Client: The target is a HipA N-terminal domain-containing protein from Bacteroidota, possibly just one domain of it. Where does my 83-residue minibinder sit?

Target sequence: MMFKNIFYRFLKNEEQEDLYIPESSDTFFALFYKDLIIGKLSVKNGVWEFRYSESFKNQDIVQKIIDFPDTEKIYISDKLWPFFAHRIPGLAQPSVKKIIEEENIDHDNEVDLLKRFGHKSIANPFELTPELG

Starting binder: SEREKRFWLKAFETILDLEVQQGFITKKEADQRFSSMKDLLEENFASAQKVTLRRAARLIKRSPMPMDEILDIIDERIDEALN

The predicted pose of the binder on its target:
């Protein structure tokens, strides 16, 4: 089976299912523990990446994240990892629904939800901050 | 199957090699992503396929090389690797 034939089918299916897909834009986040940058999270054309910073790798006080055990990998996925995804609250909660409506947030856009709600986590002390680019 | 995994891994590797050649990423960054794809193919084959296809689409959008030329290179290298 030829890769090019698989790719043409992939393109056709994307166009048919998402005729008005917004232009993809790269979005970046920095993950912090206090003043220490731990790593960077990005999404490009629907592919999420996470990598540790050089600053993190050059210290031994803050331990690596269990979900990302190899500090030399660039982790890749088509789905946002739970470490980050669980920062987004349940969208059915009344206070969250109110914010989404008032701020005209696209509740189907995981990136926009992560930008608005993803700064802090109850499960760990790491803070996730959107970057301007 | 192992043959399917080798197919997709070679496709992804070729995409990365073209990205390095065109200056979009460094060789080190390519190697770090290649390592992750090897793991992803074992952990979630469907995710690995989708990541590969989306990365090819991004390369094609950014590259001055024509789409068919990129796709032909990918198929040529897969063929060389598998037979």
């Amino acid at each position: 089976m030829m890769f090019k034939n698989i790719f043409y089918r992939f393109l056709k299916n994307e166009e048919q299912e998402d005729l008005y897909i917004p232009e993809s834009s790269d979005t970046f986040f920095a993950l912090f523990y206090k003043d220490l940058i731990i790593g960077k999270l990005s999404v490009k054309n629907g592919v999420w990446e996470f990598r540790y910073s050089e600053s993190f790798k050059n210290q031994d006080i803050v331990q690596k994240i269990i979900d990302f055990p190899d500090t030399e990998k660039i982790y890749i996925s088509d789905k946002l990892w739970p470490f980050f995804a669980h920062r987004i609250p349940g969208l059915a909660q009344p206070s969250v629904k109110k914010i989404i409506e008032e701020e005209n947030i696209d509740h189907d856009n995981e990136v926009d939800l992560l930008k608005r709600f993803g700064h802090k986590s109850i499960a760990n002390p790491f803070e996730l901050t959107p970057e301007l680019g | 199957s192992e043959r399917e995994k080798r197919f997709w891994l070679k496709a992804f590797e070729t995409i990365l090699d073209l990205e390095v050649q065109q200056g979009f990423i460094t060789k080190k960054e390519a190697d770090q992503r290649f390592s992750s794809m090897k793991d992803l193919l074992e952990e979630n084959f469907a995710s690995a396929q989708k990541v590969t296809l989306r990365r090819a689409a991004r390369l094609i959008k950014r590259s001055p090389m024509p789409m068919d030329e990129i796709l032909d290179i990918i198929d040529e290298r897969i063929d060389e690797a598998l037979n």

Consultant: It covers the target's N-terminal helix, around F3, F7 and F10, and neighboring strands and loops, including V47 and E72 through D78. All structures and binding effects here are model predictions, not experimental findings.

Client: What does R54Q, in binder helix 3, do?

Consultant: It is predicted to destabilize the complex. Arginine lies against target F10, G46 and V47 and hydrogen bonds to the G46 backbone. Glutamine keeps only the F10 contact, probably lacking the reach for the rest.

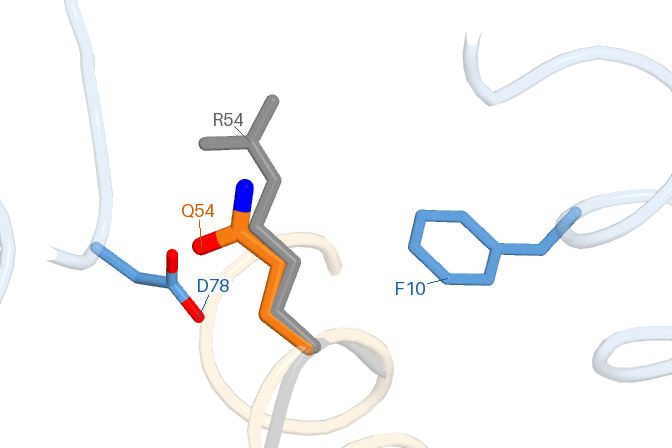
R54Q near target F10 and D78, with the old binder overlaid on the new pose: old side chain gray, new orange, target residues blue. The close-ups each come from a single predicted structure, whose polar contacts are dashed; a bond that most other predictions lack is treated as absent in the text.

Client: And R55H with K61M, in the same helix?

Consultant: Predicted binding is about unchanged. Position 55 trades a salt bridge with target E49 for contact with target V47, while neither residue at 61 steadily touches the target. The starting design remains the baseline.

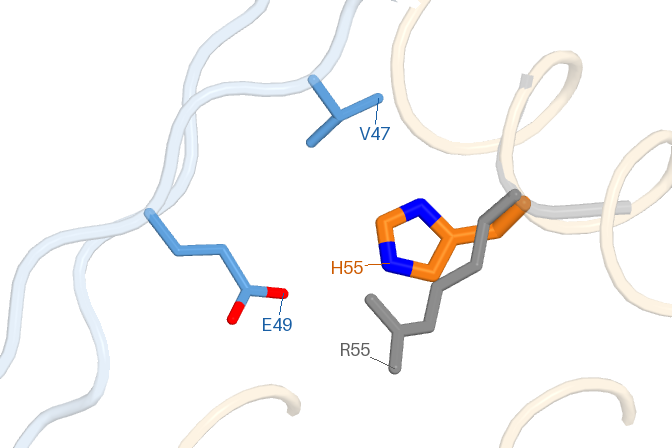
R55H beside target V47 and E49.

Client: How about A56V, also in helix 3?

Consultant: This design is a better predicted binder and becomes the baseline. Both residues touch target F3 and F7, but valine's extra methyl groups may fill the space beside those rings more fully.

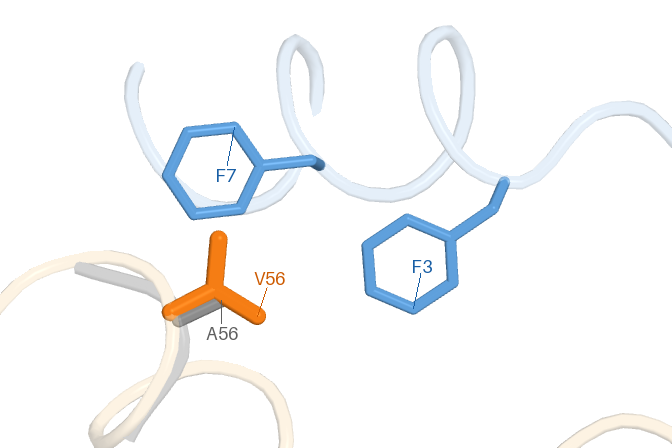
A56V with target F3 and F7.

Client: What about T52I, a turn earlier?

Consultant: It is predicted to bind much more weakly. Isoleucine touches target F3 as threonine does, and binder K50 loses its salt bridge to target D78. Crowding is possible, but the contacts don't explain so large an effect.

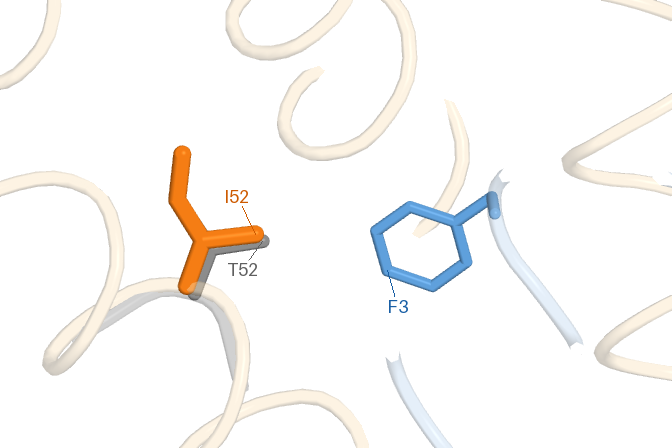
T52I next to target F3.

Client: And S47T, in that helix too?

Consultant: The replacement is predicted to destabilize the complex greatly. Threonine keeps serine's hydrogen bond to target D78 and adds contact with target S77, but binder F12 and E29 lose touch with target I76 and I74, respectively. The added methyl may shift the binder.

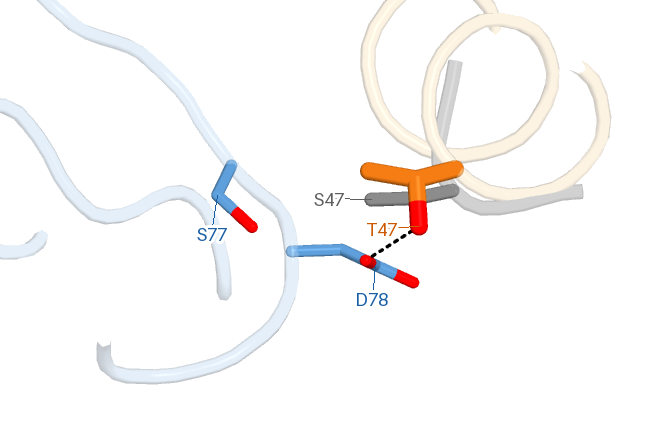
S47T near target S77 and D78.

Client: What happens with Q32W, in helix 2?

Consultant: It gives a poorer predicted binder. Glutamine lies along target E72, K73 and I74, hydrogen bonding to the E72 backbone. Tryptophan reaches target R51 but gives up that bond and the K73 contact, suggesting that polar fit matters more than bulk here.

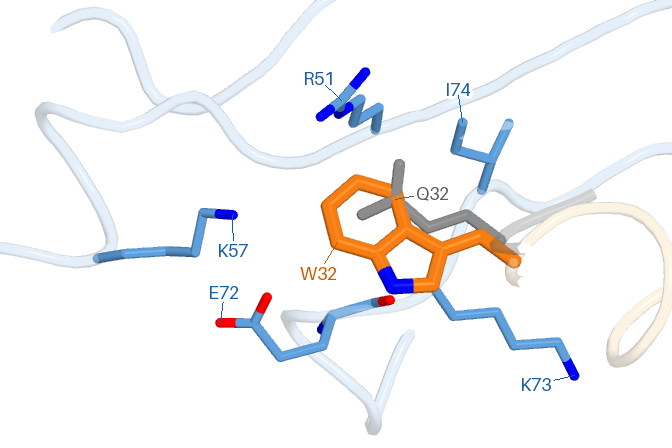
Q32W among target R51, K57, E72, K73 and I74.

Client: And L40N, further along helix 2?

Consultant: Predicted binding is far weaker. Leucine only grazes target I76, whereas asparagine hydrogen bonds to its backbone. However, binder F12 and S36 lose their side-on contacts with I76, so leucine may support the surrounding hydrophobic packing.

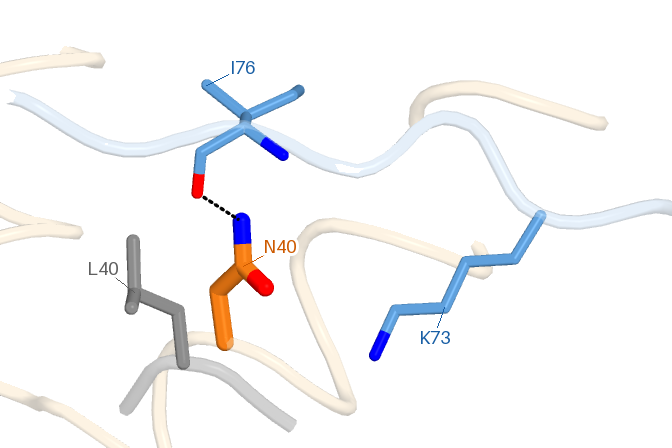
L40N with target K73 and I76.

Client: How does Q32H fare with A57V, in helix 3?

Consultant: The pair is predicted to destabilize the complex. Histidine keeps only the contact with target I74, losing the E72 backbone bond, and binder E29 loses its salt bridge to target R51. Valine touches target F7 as alanine does. Neither replacement can be blamed alone.

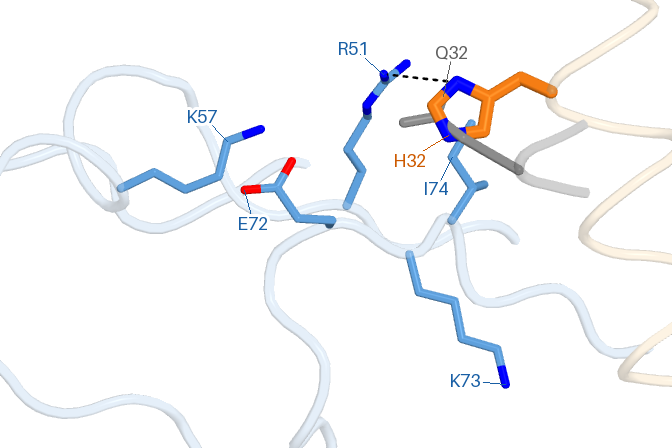
Q32H amid target R51, K57, E72, K73 and I74.

Client: What about R55V, back in helix 3?

Consultant: It is predicted to bind more tightly and joins A56V in the baseline. The salt bridge to target E49 disappears, and valine merely brushes target V47. As the histidine design also suggests, that bridge seems dispensable, though the contacts don't clearly account for the gain.

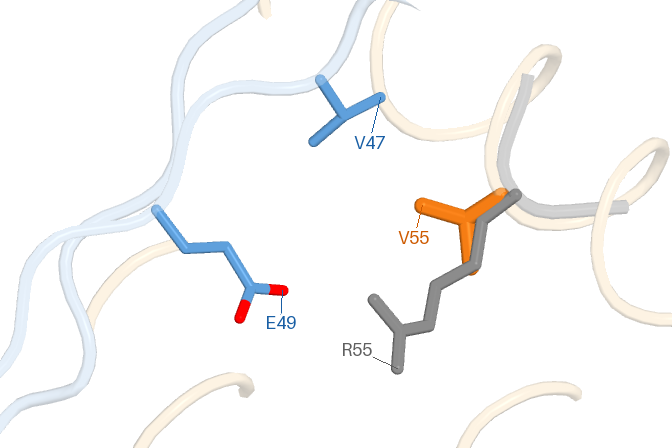
R55V alongside target V47 and E49.

Client: And S36E, in helix 2?

Consultant: That design is a much poorer predicted binder. Serine hydrogen bonds to the backbone of target I74 and I76. Glutamate loses those bonds while gaining a salt bridge to target K73. A small hydroxyl side chain probably fits this close to the backbone better than a longer one.

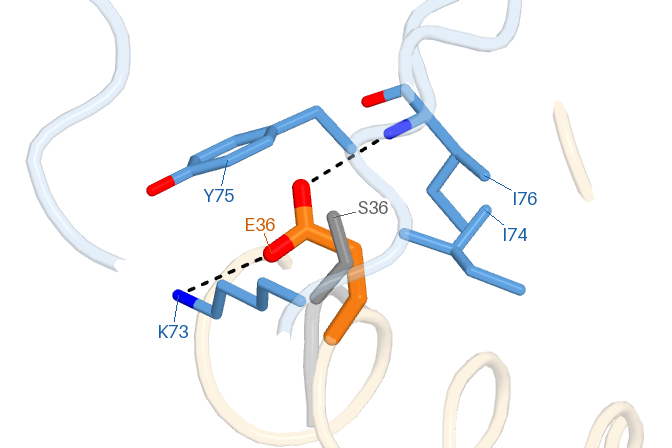
S36E by target K73, I74, Y75 and I76.

Client: What about F7L in helix 1 with K28E in helix 2?

Consultant: Predicted stability hardly changes, so the baseline stays. Binder F7 rests against target F3 and I6, while leucine only skims F3. Glutamate 28 puts like charge near target E72, which lysine scarcely touches. Both look unfavorable but seem tolerated together.

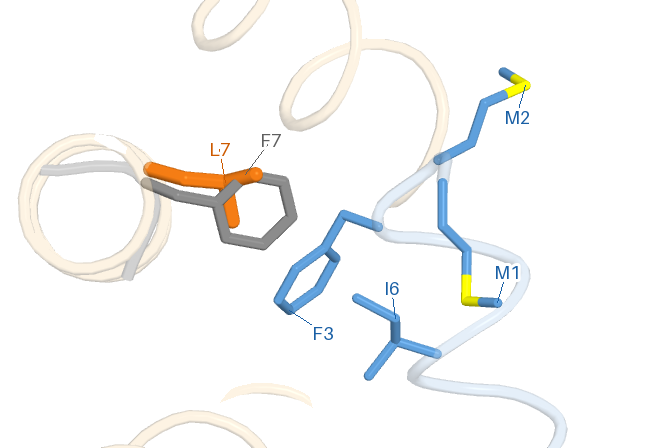
F7L near target M1, M2, F3 and I6.

Client: And K50P with A57V, both in helix 3?

Consultant: Together they are predicted to bind more weakly. Proline still touches target D78 but cannot form lysine's salt bridge, and it may distort the helix. Valine keeps the contact with target F7, while binder R54 loses its bond to target G46. Each replacement's share is unclear.

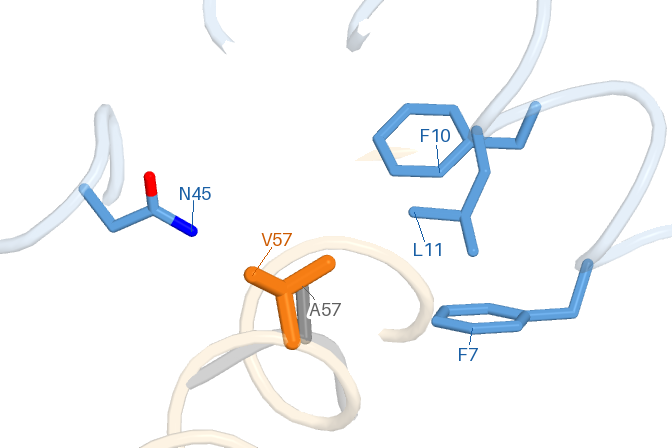
A57V with target F7, F10, L11 and N45.

Client: What do R33I in helix 2 and R62Q in helix 3 do?

Consultant: They are predicted to stabilize the complex, and both enter the baseline. Arginine 33 pairs with target E49 but sits near the like-charged target R51. Isoleucine drops both interactions and extends its contact from target I74 to I76, plausibly suiting that hydrophobic patch. Position 62 has no steady target contact either way, but the credit remains shared.

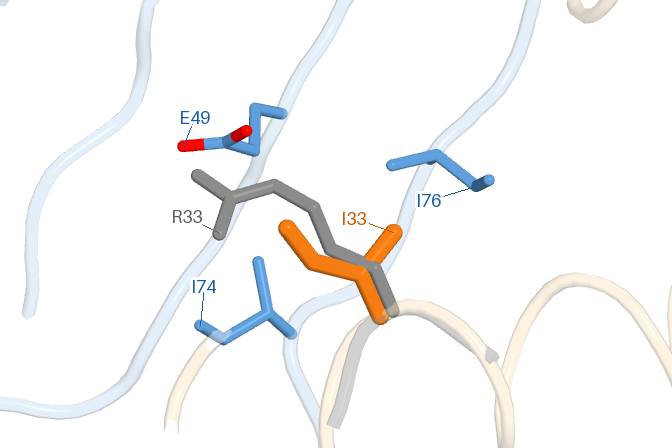
R33I beside target E49, I74 and I76.

Client: How about D75Y, in helix 4?

Consultant: It leaves predicted binding about level and is not kept. Aspartate touches target M2 and F3 and hydrogen bonds to the backbone of target F3 and K4. Tyrosine retains only the M2 contact. The contacts don't explain why this costs so little.

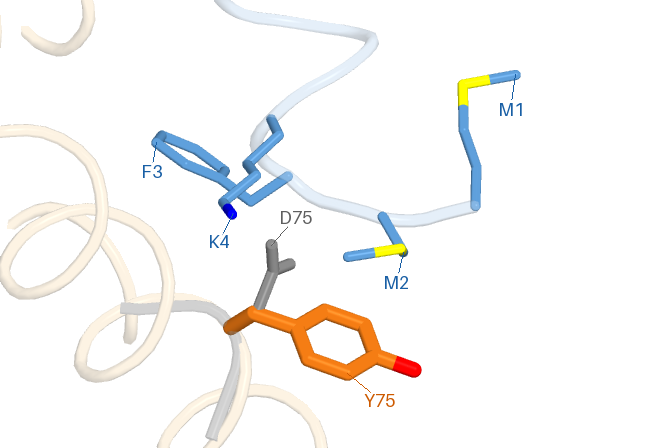
D75Y near target M1, M2, F3 and K4.

Client: And Q32L in helix 2 with K50N in helix 3?

Consultant: The result is a poorer predicted binder. Leucine touches only target I74, forfeiting glutamine's bond to the E72 backbone. Asparagine gains a hydrogen bond to target D78, but binder R54 loses its bond to target G46. The loss at 32 echoes the earlier designs, though it isn't isolated here.

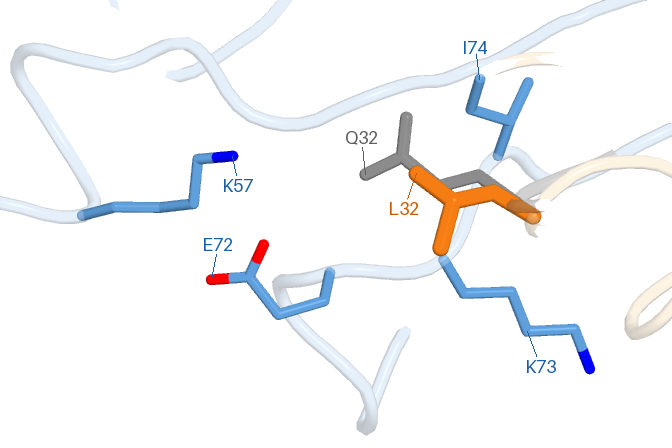
Q32L among target K57, E72, K73 and I74.

Client: What about S36L in helix 2 with V56I in helix 3?

Consultant: They are predicted to destabilize the complex severely, and no reliable binding arrangement emerges. In the baseline, S36 hydrogen bonds to the target I74 backbone and V56 meets target F3 and F7. Either larger side chain might crowd its site, but the new contacts are unknown.

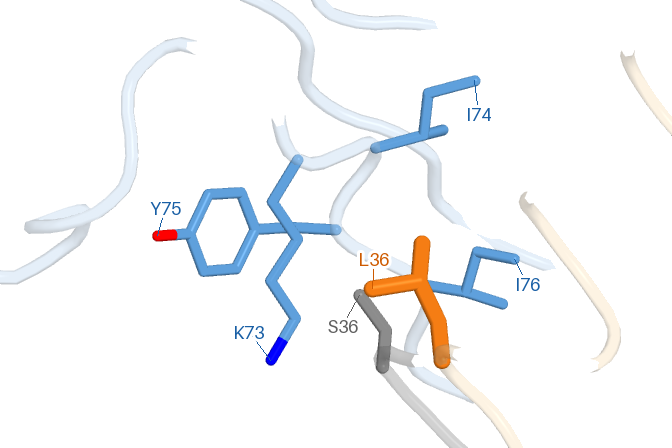
S36L with target K73, I74, Y75 and I76.

Client: And V56A, restoring the original helix 3 residue?

Consultant: Predicted binding stays about the same, so valine remains. Alanine still touches target F3 and F7. Binder I78 loses contact with target F3, while binder K50 regains its salt bridge to target D78. Valine's earlier advantage may depend on the surrounding sequence.

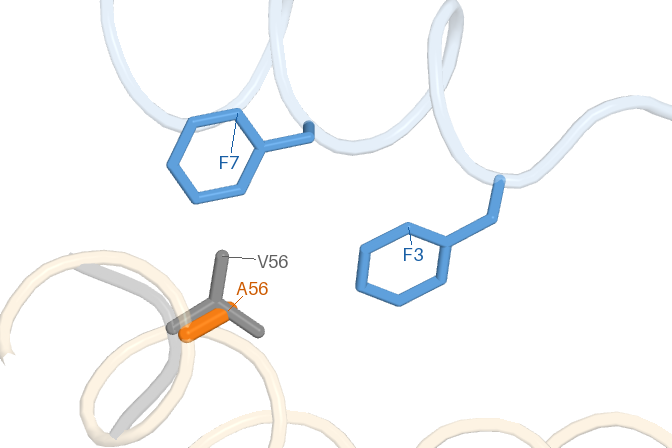
V56A against target F3 and F7.

Client: Which design is best overall?

Consultant: The one carrying R33I, R55V, A56V and R62Q. It is predicted to bind far more tightly than the start, and its modelled interface is confident.

Final binder: SEREKRFWLKAFETILDLEVQQGFITKKEADQIFSSMKDLLEENFASAQKVTLRVVARLIKQSPMPMDEILDIIDERIDEALN

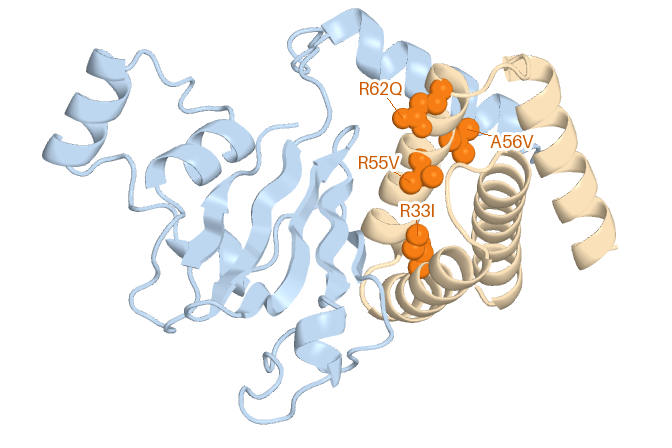
The final complex, with the target pale blue, the binder pale orange and side chains differing from the start as orange spheres.

Client: What does this target want from a binder?

Consultant: The predictions favor hydrophobic cover for target F3, F7 and F10, supplied by binder residues such as W8, L53 and L71, with valine or alanine at 56. They also favor binder I33 (assessed only with R62Q) against target I74 and I76, leucine nearby at 40, and valine at 55 beside target V47. Salt bridges to target E49 appear unnecessary.

The preferred polar residues are closely fitted: binder Q32, S36 and R54 bond to the target backbone, and S47 to target D78. The predictions argue against enlarging binder S36, S47 or T52, shortening R54, making L40 polar, or replacing Q32, even when the replacement offers a new hydrogen bond or salt bridge.